The surface that the minibinder covered on the L-fucose operon activator of Haemophilus influenzae combined a largely hydrophobic helix face with a stretch of strand and loop whose backbone was open to hydrogen bonding. All structures and binding outcomes described here were computed, and none was tested by experiment.

Target sequence: MNYRDELILQWVNQQGKASVIELAQHCDISVETIRRDLNKLANKGLLHRTHGGAVSNKTKDLGSFFQTRKHINATAKRHIAQKALDLLYENAVIGLDASSTSWYFAYLMPDIPCTVVTNSMFNINALVNKSNVKTIVTGGVYSAKYEAFYGPLSEYLLQRLHINFSVFSCSGIDKNGNIWESNELNASLKRKMMEASERAYLLIDSSKFEKTSLIQLADLSKINTIFSDRSLPDNLQKYCEQHDIMTVL

Starting binder sequence: MRSVLEAFREALAAFLAEHGGPVAALVSLNPEDNPDEYRFYFWRADDGDLDDLDGATVYRYPR

Predicted starting complex, target first:
Amino acid sequence: MNYRDELILQWVNQQGKASVIELAQHCDISVETIRRDLNKLANKGLLHRTHGGAVSNKTKDLGSFFQTRKHINATAKRHIAQKALDLLYENAVIGLDASSTSWYFAYLMPDIPCTVVTNSMFNINALVNKSNVKTIVTGGVYSAKYEAFYGPLSEYLLQRLHINFSVFSCSGIDKNGNIWESNELNASLKRKMMEASERAYLLIDSSKFEKTSLIQLADLSKINTIFSDRSLPDNLQKYCEQHDIMTVL
Amino acid sequence: MRSVLEAFREALAAFLAEHGGPVAALVSLNPEDNPDEYRFYFWRADDGDLDDLDGATVYRYPR
């Protein structure tokens, strides 16, 4: 393995992922050379190739930074969140995960008397000036990548709460009705939030249909309603009908 | 004025510069408890759980 291969791997492992453009700039070489190098390293199993870059094998995290995810499919995420606002009622206790789609829900929600439980500093930032919304922040071990809290302290708090409904997203749903997440910390926290909730609502844009990621989060049968921008593929729609899962477009 | 997220990031940077990471935190935003300020309680995550907040480093920011 040559010196350039080591630089690429070090950067990808430090950042969790990197685009071809970022790597070309960091290594001061052409984009075409980076593409060839990434293919070679992926063939050796030293990283995972993506469409426009690579993801680390060592970080156990296939997710992107929140600021990047906020802008991907933003129109669809906003519309999905807008529809989910119909779930709101006064004095509800609502769980929100650290997803960018749930952030649109927090951003758009009216200033009504309710309680929001979240692990996300972005959600906190969206809610803090809504004086009728009481925000409970889980606390815990902080992730700068997701700007959110994780770990046993966060999960301990969730175990002691009764949540009327949770709003969350995911990295994908596969053809068999499995929900996928990009890393174990996110998956573990979301499972605890769902367990604490009377109802679980999945907000997912169609780019996530028939996708897998690193960790199976849960089975779709654990979801009460899916909010999306497009009809589910036929097999998943039949799955939802069989398990009494509502879908809203 | 500075958002709560910007205040949190500033406090986190100060904590990391003095103590290093990994970081665990609690955030107090409730005006009934602290009407004039946000409070951020930080500690190193590898020091274990806190029994109370006396072991945390506290950063205070006006609302």

At the start of the binder's helix, Ser3 and the backbone of Val4 and Leu5 formed hydrogen bonds with target Asn125. Further along, binder Phe8 lay among target Met121, Tyr142 and Phe149, and binder Arg9 made a salt bridge with target Glu147. In the binder's first strand, Val23 and Ala25 paired with the backbone of target Tyr142 and Gly140, respectively. Each mutant was built on the best design so far, termed the template.

Leu12→Tyr, in the binder's helix, pushed predicted binding upward, and the mutant became the template. Leucine had rested against target Tyr142; tyrosine kept that contact and also reached target Ala144. The larger aromatic side chain probably covered this patch more fully. Binder Val27 also gained a contact with target Val137.

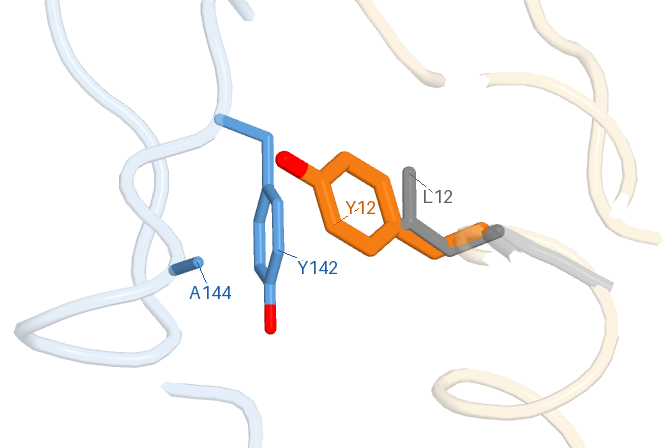
Binder Leu12→Tyr, with the old side chain in gray, the new one in orange, and target Tyr142 and Ala144 in blue. In every panel, a dashed line is a polar contact in that particular model; the description keeps to bonds found in a majority of the models.

Leu16→Arg/Pro22→Glu/Leu26→Gln/Arg44→Leu, placed in the template, appeared favorable to modelled binding, and all four mutations were carried forward. In the first strand, Leu26 had only grazed the target, whereas glutamine hydrogen-bonded to the backbone of target Val137 and Thr138, as a hydrocarbon side chain cannot. Glu22, in a loop, gained a contact with target Val141. Arg16 in the helix merely brushed the target, Leu44 in the second strand made no lasting contact, and some nonpolar contacts were lost elsewhere. The new hydrogen bonds were a plausible source of the gain, but no mutation was tested alone.

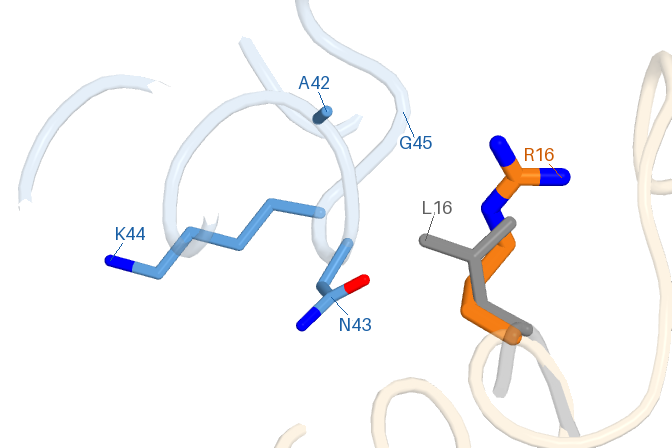
Binder Leu16→Arg near target Ala42, Asn43, Lys44 and Gly45, with the old binder superimposed on the new pose.

For Arg16→Ser, the computed verdict on binding was steady, and the template was kept. Arginine had skimmed target Ala42 and Asn43, while serine lay against target His48 and hydrogen-bonded to it. Binder Arg9 also gained a hydrogen bond to target Thr59. These contacts, outside the main site, apparently added little.

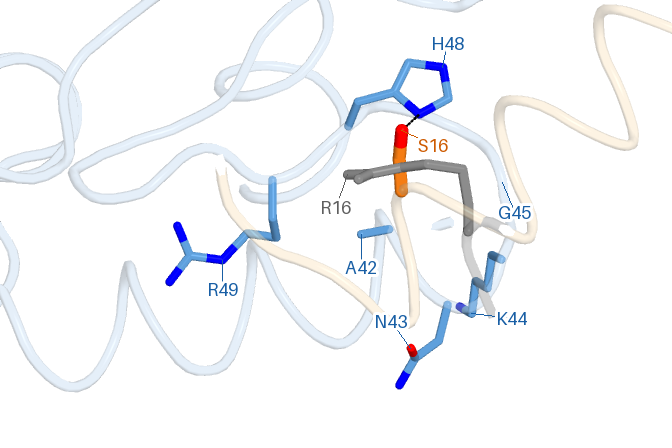
Binder Arg16→Ser, with target residues including Ala42, Asn43 and His48.

Next to the template, the Val4→Tyr/Leu5→Val/Tyr12→Leu/Gln26→Ser mutant was predicted to bind far worse, and it was discarded. It could not be placed reliably on the target, so only the old contacts offered clues. Valine shortened the side chain that had spanned target Met121, Phe122 and Asn125, and tyrosine added bulk beside target Val128. Leu12 reversed an earlier gain, while Ser26 was perhaps too short to reach the target backbone. Their shares in the loss could not be separated.

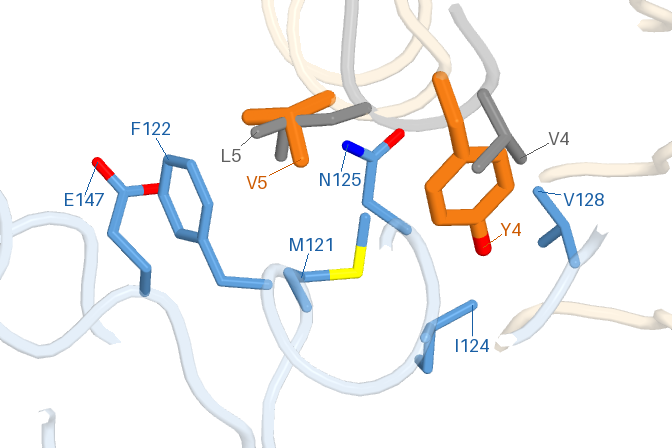
Binder Leu5→Val and Val4→Tyr, with target Met121, Phe122, Ile124, Asn125, Val128 and Glu147.

Phe8→Ala/Arg16→Asp/Ala24→Met/Asn30→Glu left predicted binding essentially where it was and was not adopted. Without its ring, binder residue 8 lost target Tyr142 and Phe149 and retained only Met121. In the first strand, however, Met24 lay across target Gly140, Val141 and Leu153, where alanine had made only glancing contact. Asp16 had no stable partner, and Glu30 gave up a contact with target Lys134. The binder shifted and lost its backbone hydrogen bonds to target Asn125. Gains along the strand may have offset losses along the helix.

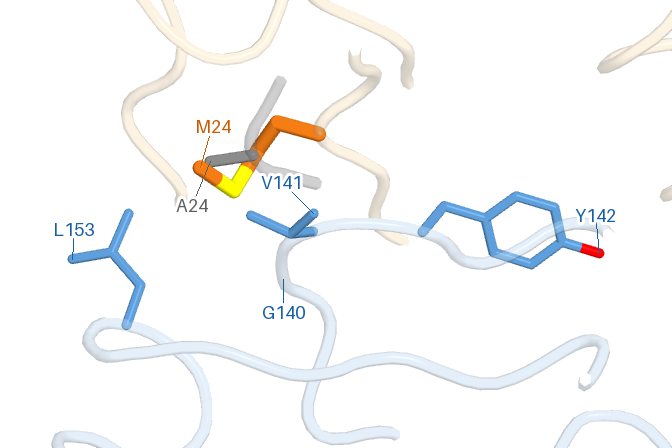
Binder Ala24→Met, with target Gly140, Val141, Tyr142 and Leu153.

Leu29→Trp, in the loop after the first strand, seemed unfavorable to computed binding and was rejected. Leucine had fitted against target Ile124, Thr135 and Val137; tryptophan kept these and added Val128, but binder Val4 lost its backbone hydrogen bond to target Asn125. The bulky indole may have disturbed the seating of the helix, at a cost that extra contact did not repay.

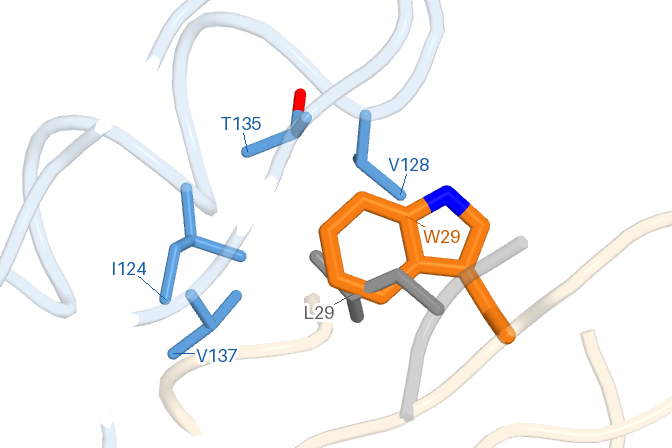
Binder Leu29→Trp, with target Ile124, Val128, Thr135 and Val137.

The predicted verdict on Val4→Leu/Ser28→Val was unchanged binding, so the template stood. Leu4 preserved the backbone hydrogen bond and extended its side-chain contacts from target Val128 to Ile124 and Asn125, while binder Tyr38 lost touch with target Val128. Strand position 28 had no regular partner before or after. The start of the helix appeared to accept a somewhat larger aliphatic residue without net benefit.

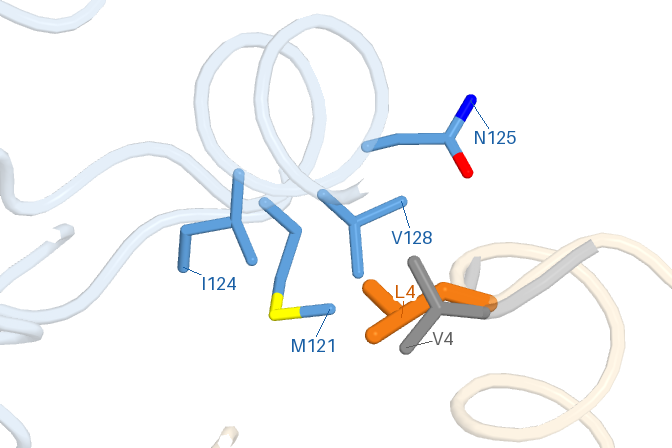
Binder Val4→Leu, with target Met121, Ile124, Asn125 and Val128.

Compared with the template, the Ala7→Leu/Gly20→Asp mutant was expected to bind slightly better, and it became the new template. Neither helix position 7 nor loop position 20 held a persistent contact with the target in either design, and binder Leu29 lost its contact with target Thr135. The contacts did not explain this small gain.

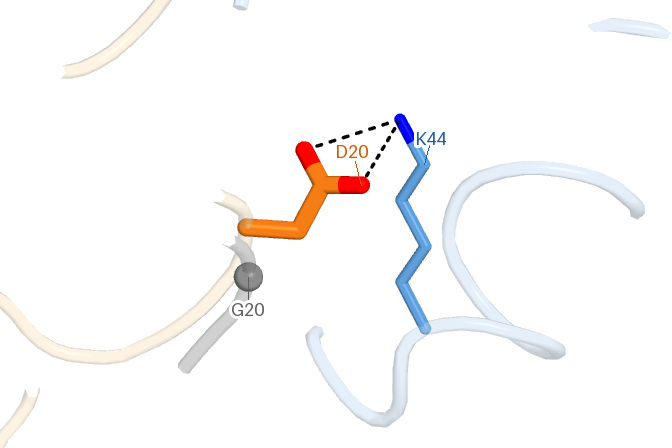
Binder Gly20→Asp, with target Lys44.

Met1→Arg/Ala14→Glu moved modelled binding in neither direction and was not retained. Both charged residues, one at the binder's amino terminus and one in its helix, stayed out of the interface, like those they replaced. Binder Tyr12 exchanged target Ala144 for a hydrogen bond with target Glu6, which also formed a salt bridge with binder Arg16, to no evident advantage.

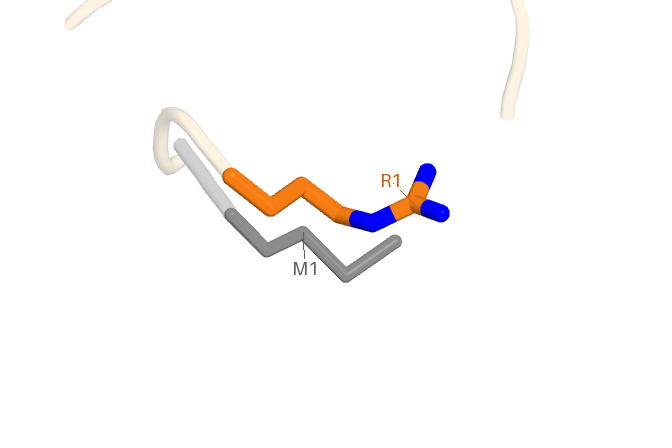
Binder Met1→Arg, with no target residue near enough to be drawn.

Introduced into the template, Val4→Tyr/Arg16→Tyr appeared detrimental to predicted binding and was dropped. Tyr4 kept the backbone hydrogen bond and spread onto target Met121 and Ile124, while binder Leu29 lost target Ile124, Tyr12 lost target Ala144 and Trp43 lost target Leu153. Tyr16, like the template's arginine, found no lasting partner. Crowding by the ring at position 4 was a reasonable inference, although that mutation was not isolated.

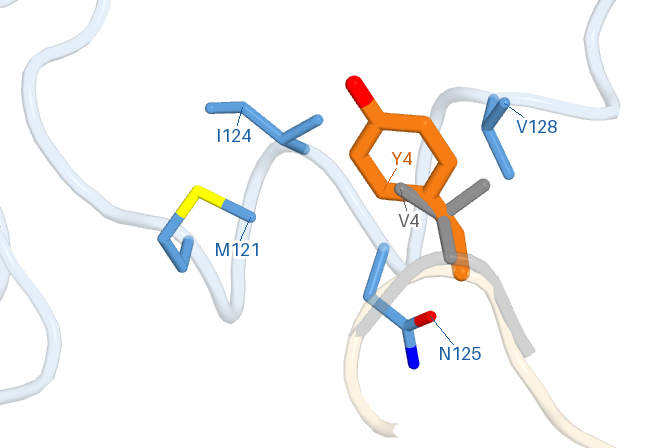
Binder Val4→Tyr, with target Met121, Ile124, Asn125 and Val128.

With Arg16→Phe in the binder, the computed verdict was that binding held level, and arginine was kept. Where arginine had been free, Phe16 met target Met1, Asn2 and Glu6 and formed a backbone hydrogen bond with the first of these. Meanwhile, binder Leu5 lost target Met121 and binder Tyr12 lost target Ala144. Again, new contacts outside the main site brought no net gain.

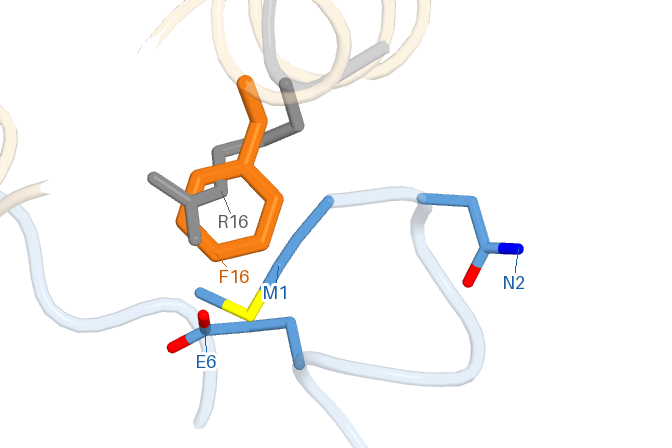
Binder Arg16→Phe, with target Met1, Asn2 and Glu6.

Relative to the template, the Tyr12→Pro mutant was predicted to bind far worse and was set aside. Binder residue 12 left target Tyr142 and Ala144 for His51, the pose shifted, and binder Leu5 parted from target Met121. Proline lacks the amide hydrogen needed within a helix, so it probably distorted the helix as well as removing a useful side chain.

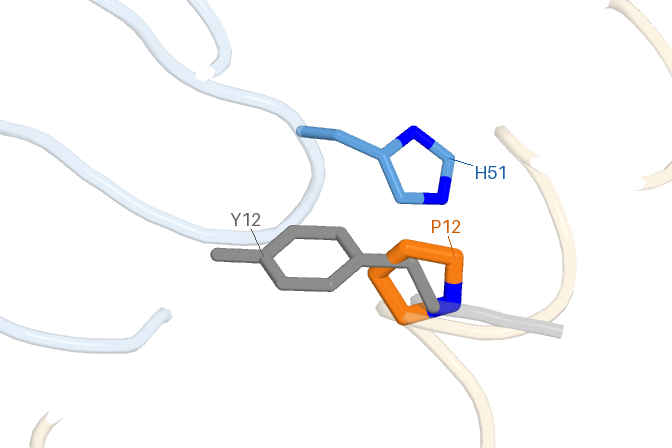
Binder Tyr12→Pro near target His51, with the old binder superimposed on the new pose.

Ser3→Asp/Leu50→Phe, both in binder loops, drove expected binding downward and was not kept. Aspartate still touched target Asn125 but lacked the hydrogen bond that serine had made. Phe50 settled against target Pro152 and Leu153, where leucine had scarcely reached the latter. The lost hydrogen bond may have outweighed the added nonpolar contact, although a cost from the phenylalanine could not be excluded.

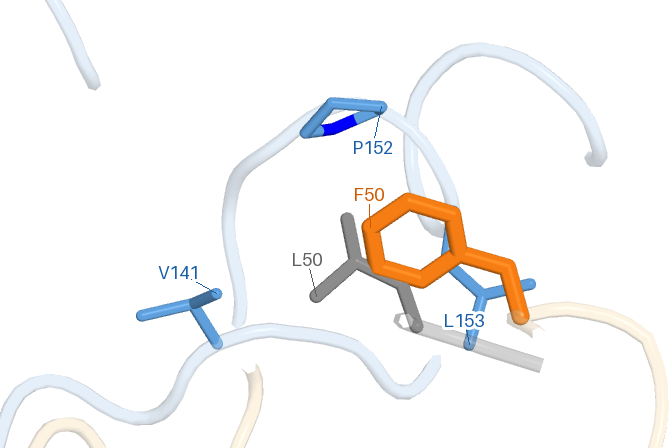
Binder Leu50→Phe, with target Val141, Pro152 and Leu153.

Arg16→Phe/Tyr38→Val seemed unfavorable to modelled binding, and the template remained. In the binder's second strand, Tyr38 had leaned on target Val128, a contact that valine did not maintain; binder Trp43 also lost target Leu153. Phe16 now lay against target Asn39, Ala42 and Arg49. Because Arg16→Phe alone had been neutral in the same template, the loss most likely arose from shortening residue 38.

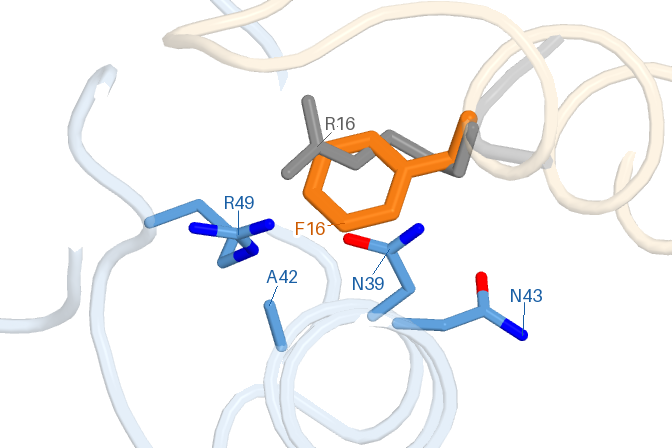
Binder Arg16→Phe near target Asn39, Ala42, Asn43 and Arg49, with the old binder superimposed on the new pose.

For Tyr12→Phe/Ala25→Thr, the predicted verdict was weaker binding, and the pair was rejected. Phe12 kept target Tyr142 but traded Ala144 for Asn43. Thr25 preserved alanine's backbone pairing with target Gly140 and its contact with target Phe149, yet neighboring binder Gln26 lost its hydrogen bond to target Val137. The missing tyrosine hydroxyl, the branched residue in the paired strand, or both could have been responsible.

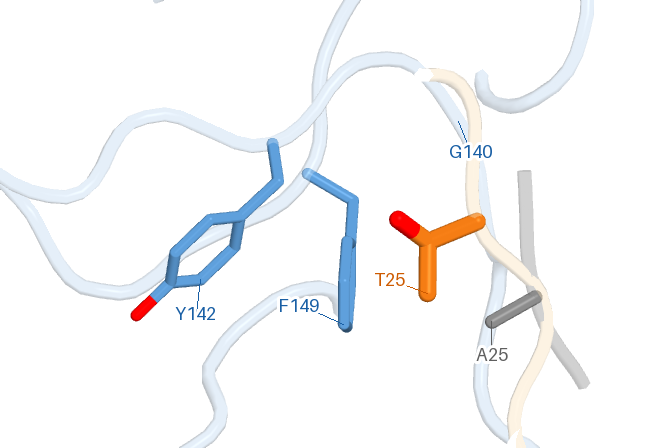
Binder Ala25→Thr, with target Gly140, Tyr142 and Phe149.

The best design overall therefore carried Ala7→Leu/Tyr at position 12 in place of leucine, together with Leu16→Arg/Gly20→Asp/Pro22→Glu/Leu26→Gln/Arg44→Leu. It was predicted to bind far better than the starting design, and its interface was modelled with confidence.

Final binder sequence: MRSVLELFREAYAAFRAEHDGEVAAQVSLNPEDNPDEYRFYFWLADDGDLDDLDGATVYRYPR

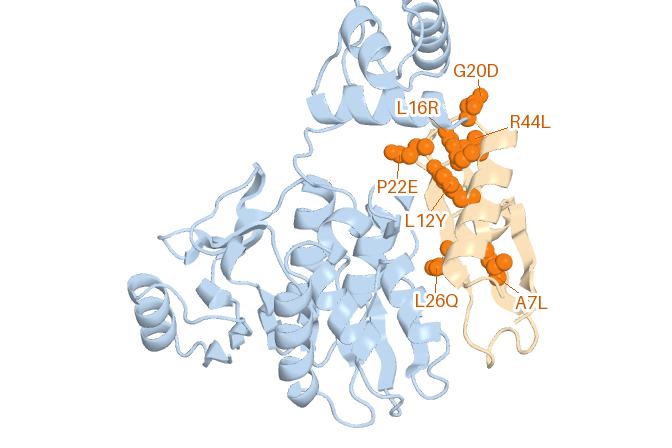
The whole final complex, with the target in pale blue, the binder in pale orange, and side chains that differ from the start as orange spheres.

Taken together, the predictions favored a binder that gripped both parts of the target surface. At the target helix, this meant serine at binder position 3 and the backbone of positions 4 and 5 hydrogen-bonding to target Asn125, with moderately sized aliphatic residues at 4, 5 and 29 and tyrosine at 38 to reach target Val128. Along the exposed backbone, it meant strand pairing through binder positions 23 and 25, with a small residue at 25 and a long hydrogen-bonding side chain, glutamine, at 26. Tyrosine at 12, over target Tyr142 and Ala144, was the only gain traced to a single mutation. Binder Phe8, Arg9, Glu22, Val27, Asn30 and Trp43 completed the interface, although Phe8 and Asn30 were replaceable in one combination.

The predictions disfavored proline at 12 and tryptophan at 29 and, on the less direct evidence of combined mutations, tyrosine at 4, aspartate at 3 and valine at 38. They gave no reward for extra contacts from position 16, favoring instead designs that preserved the hydrogen bonds and close fit of the main site.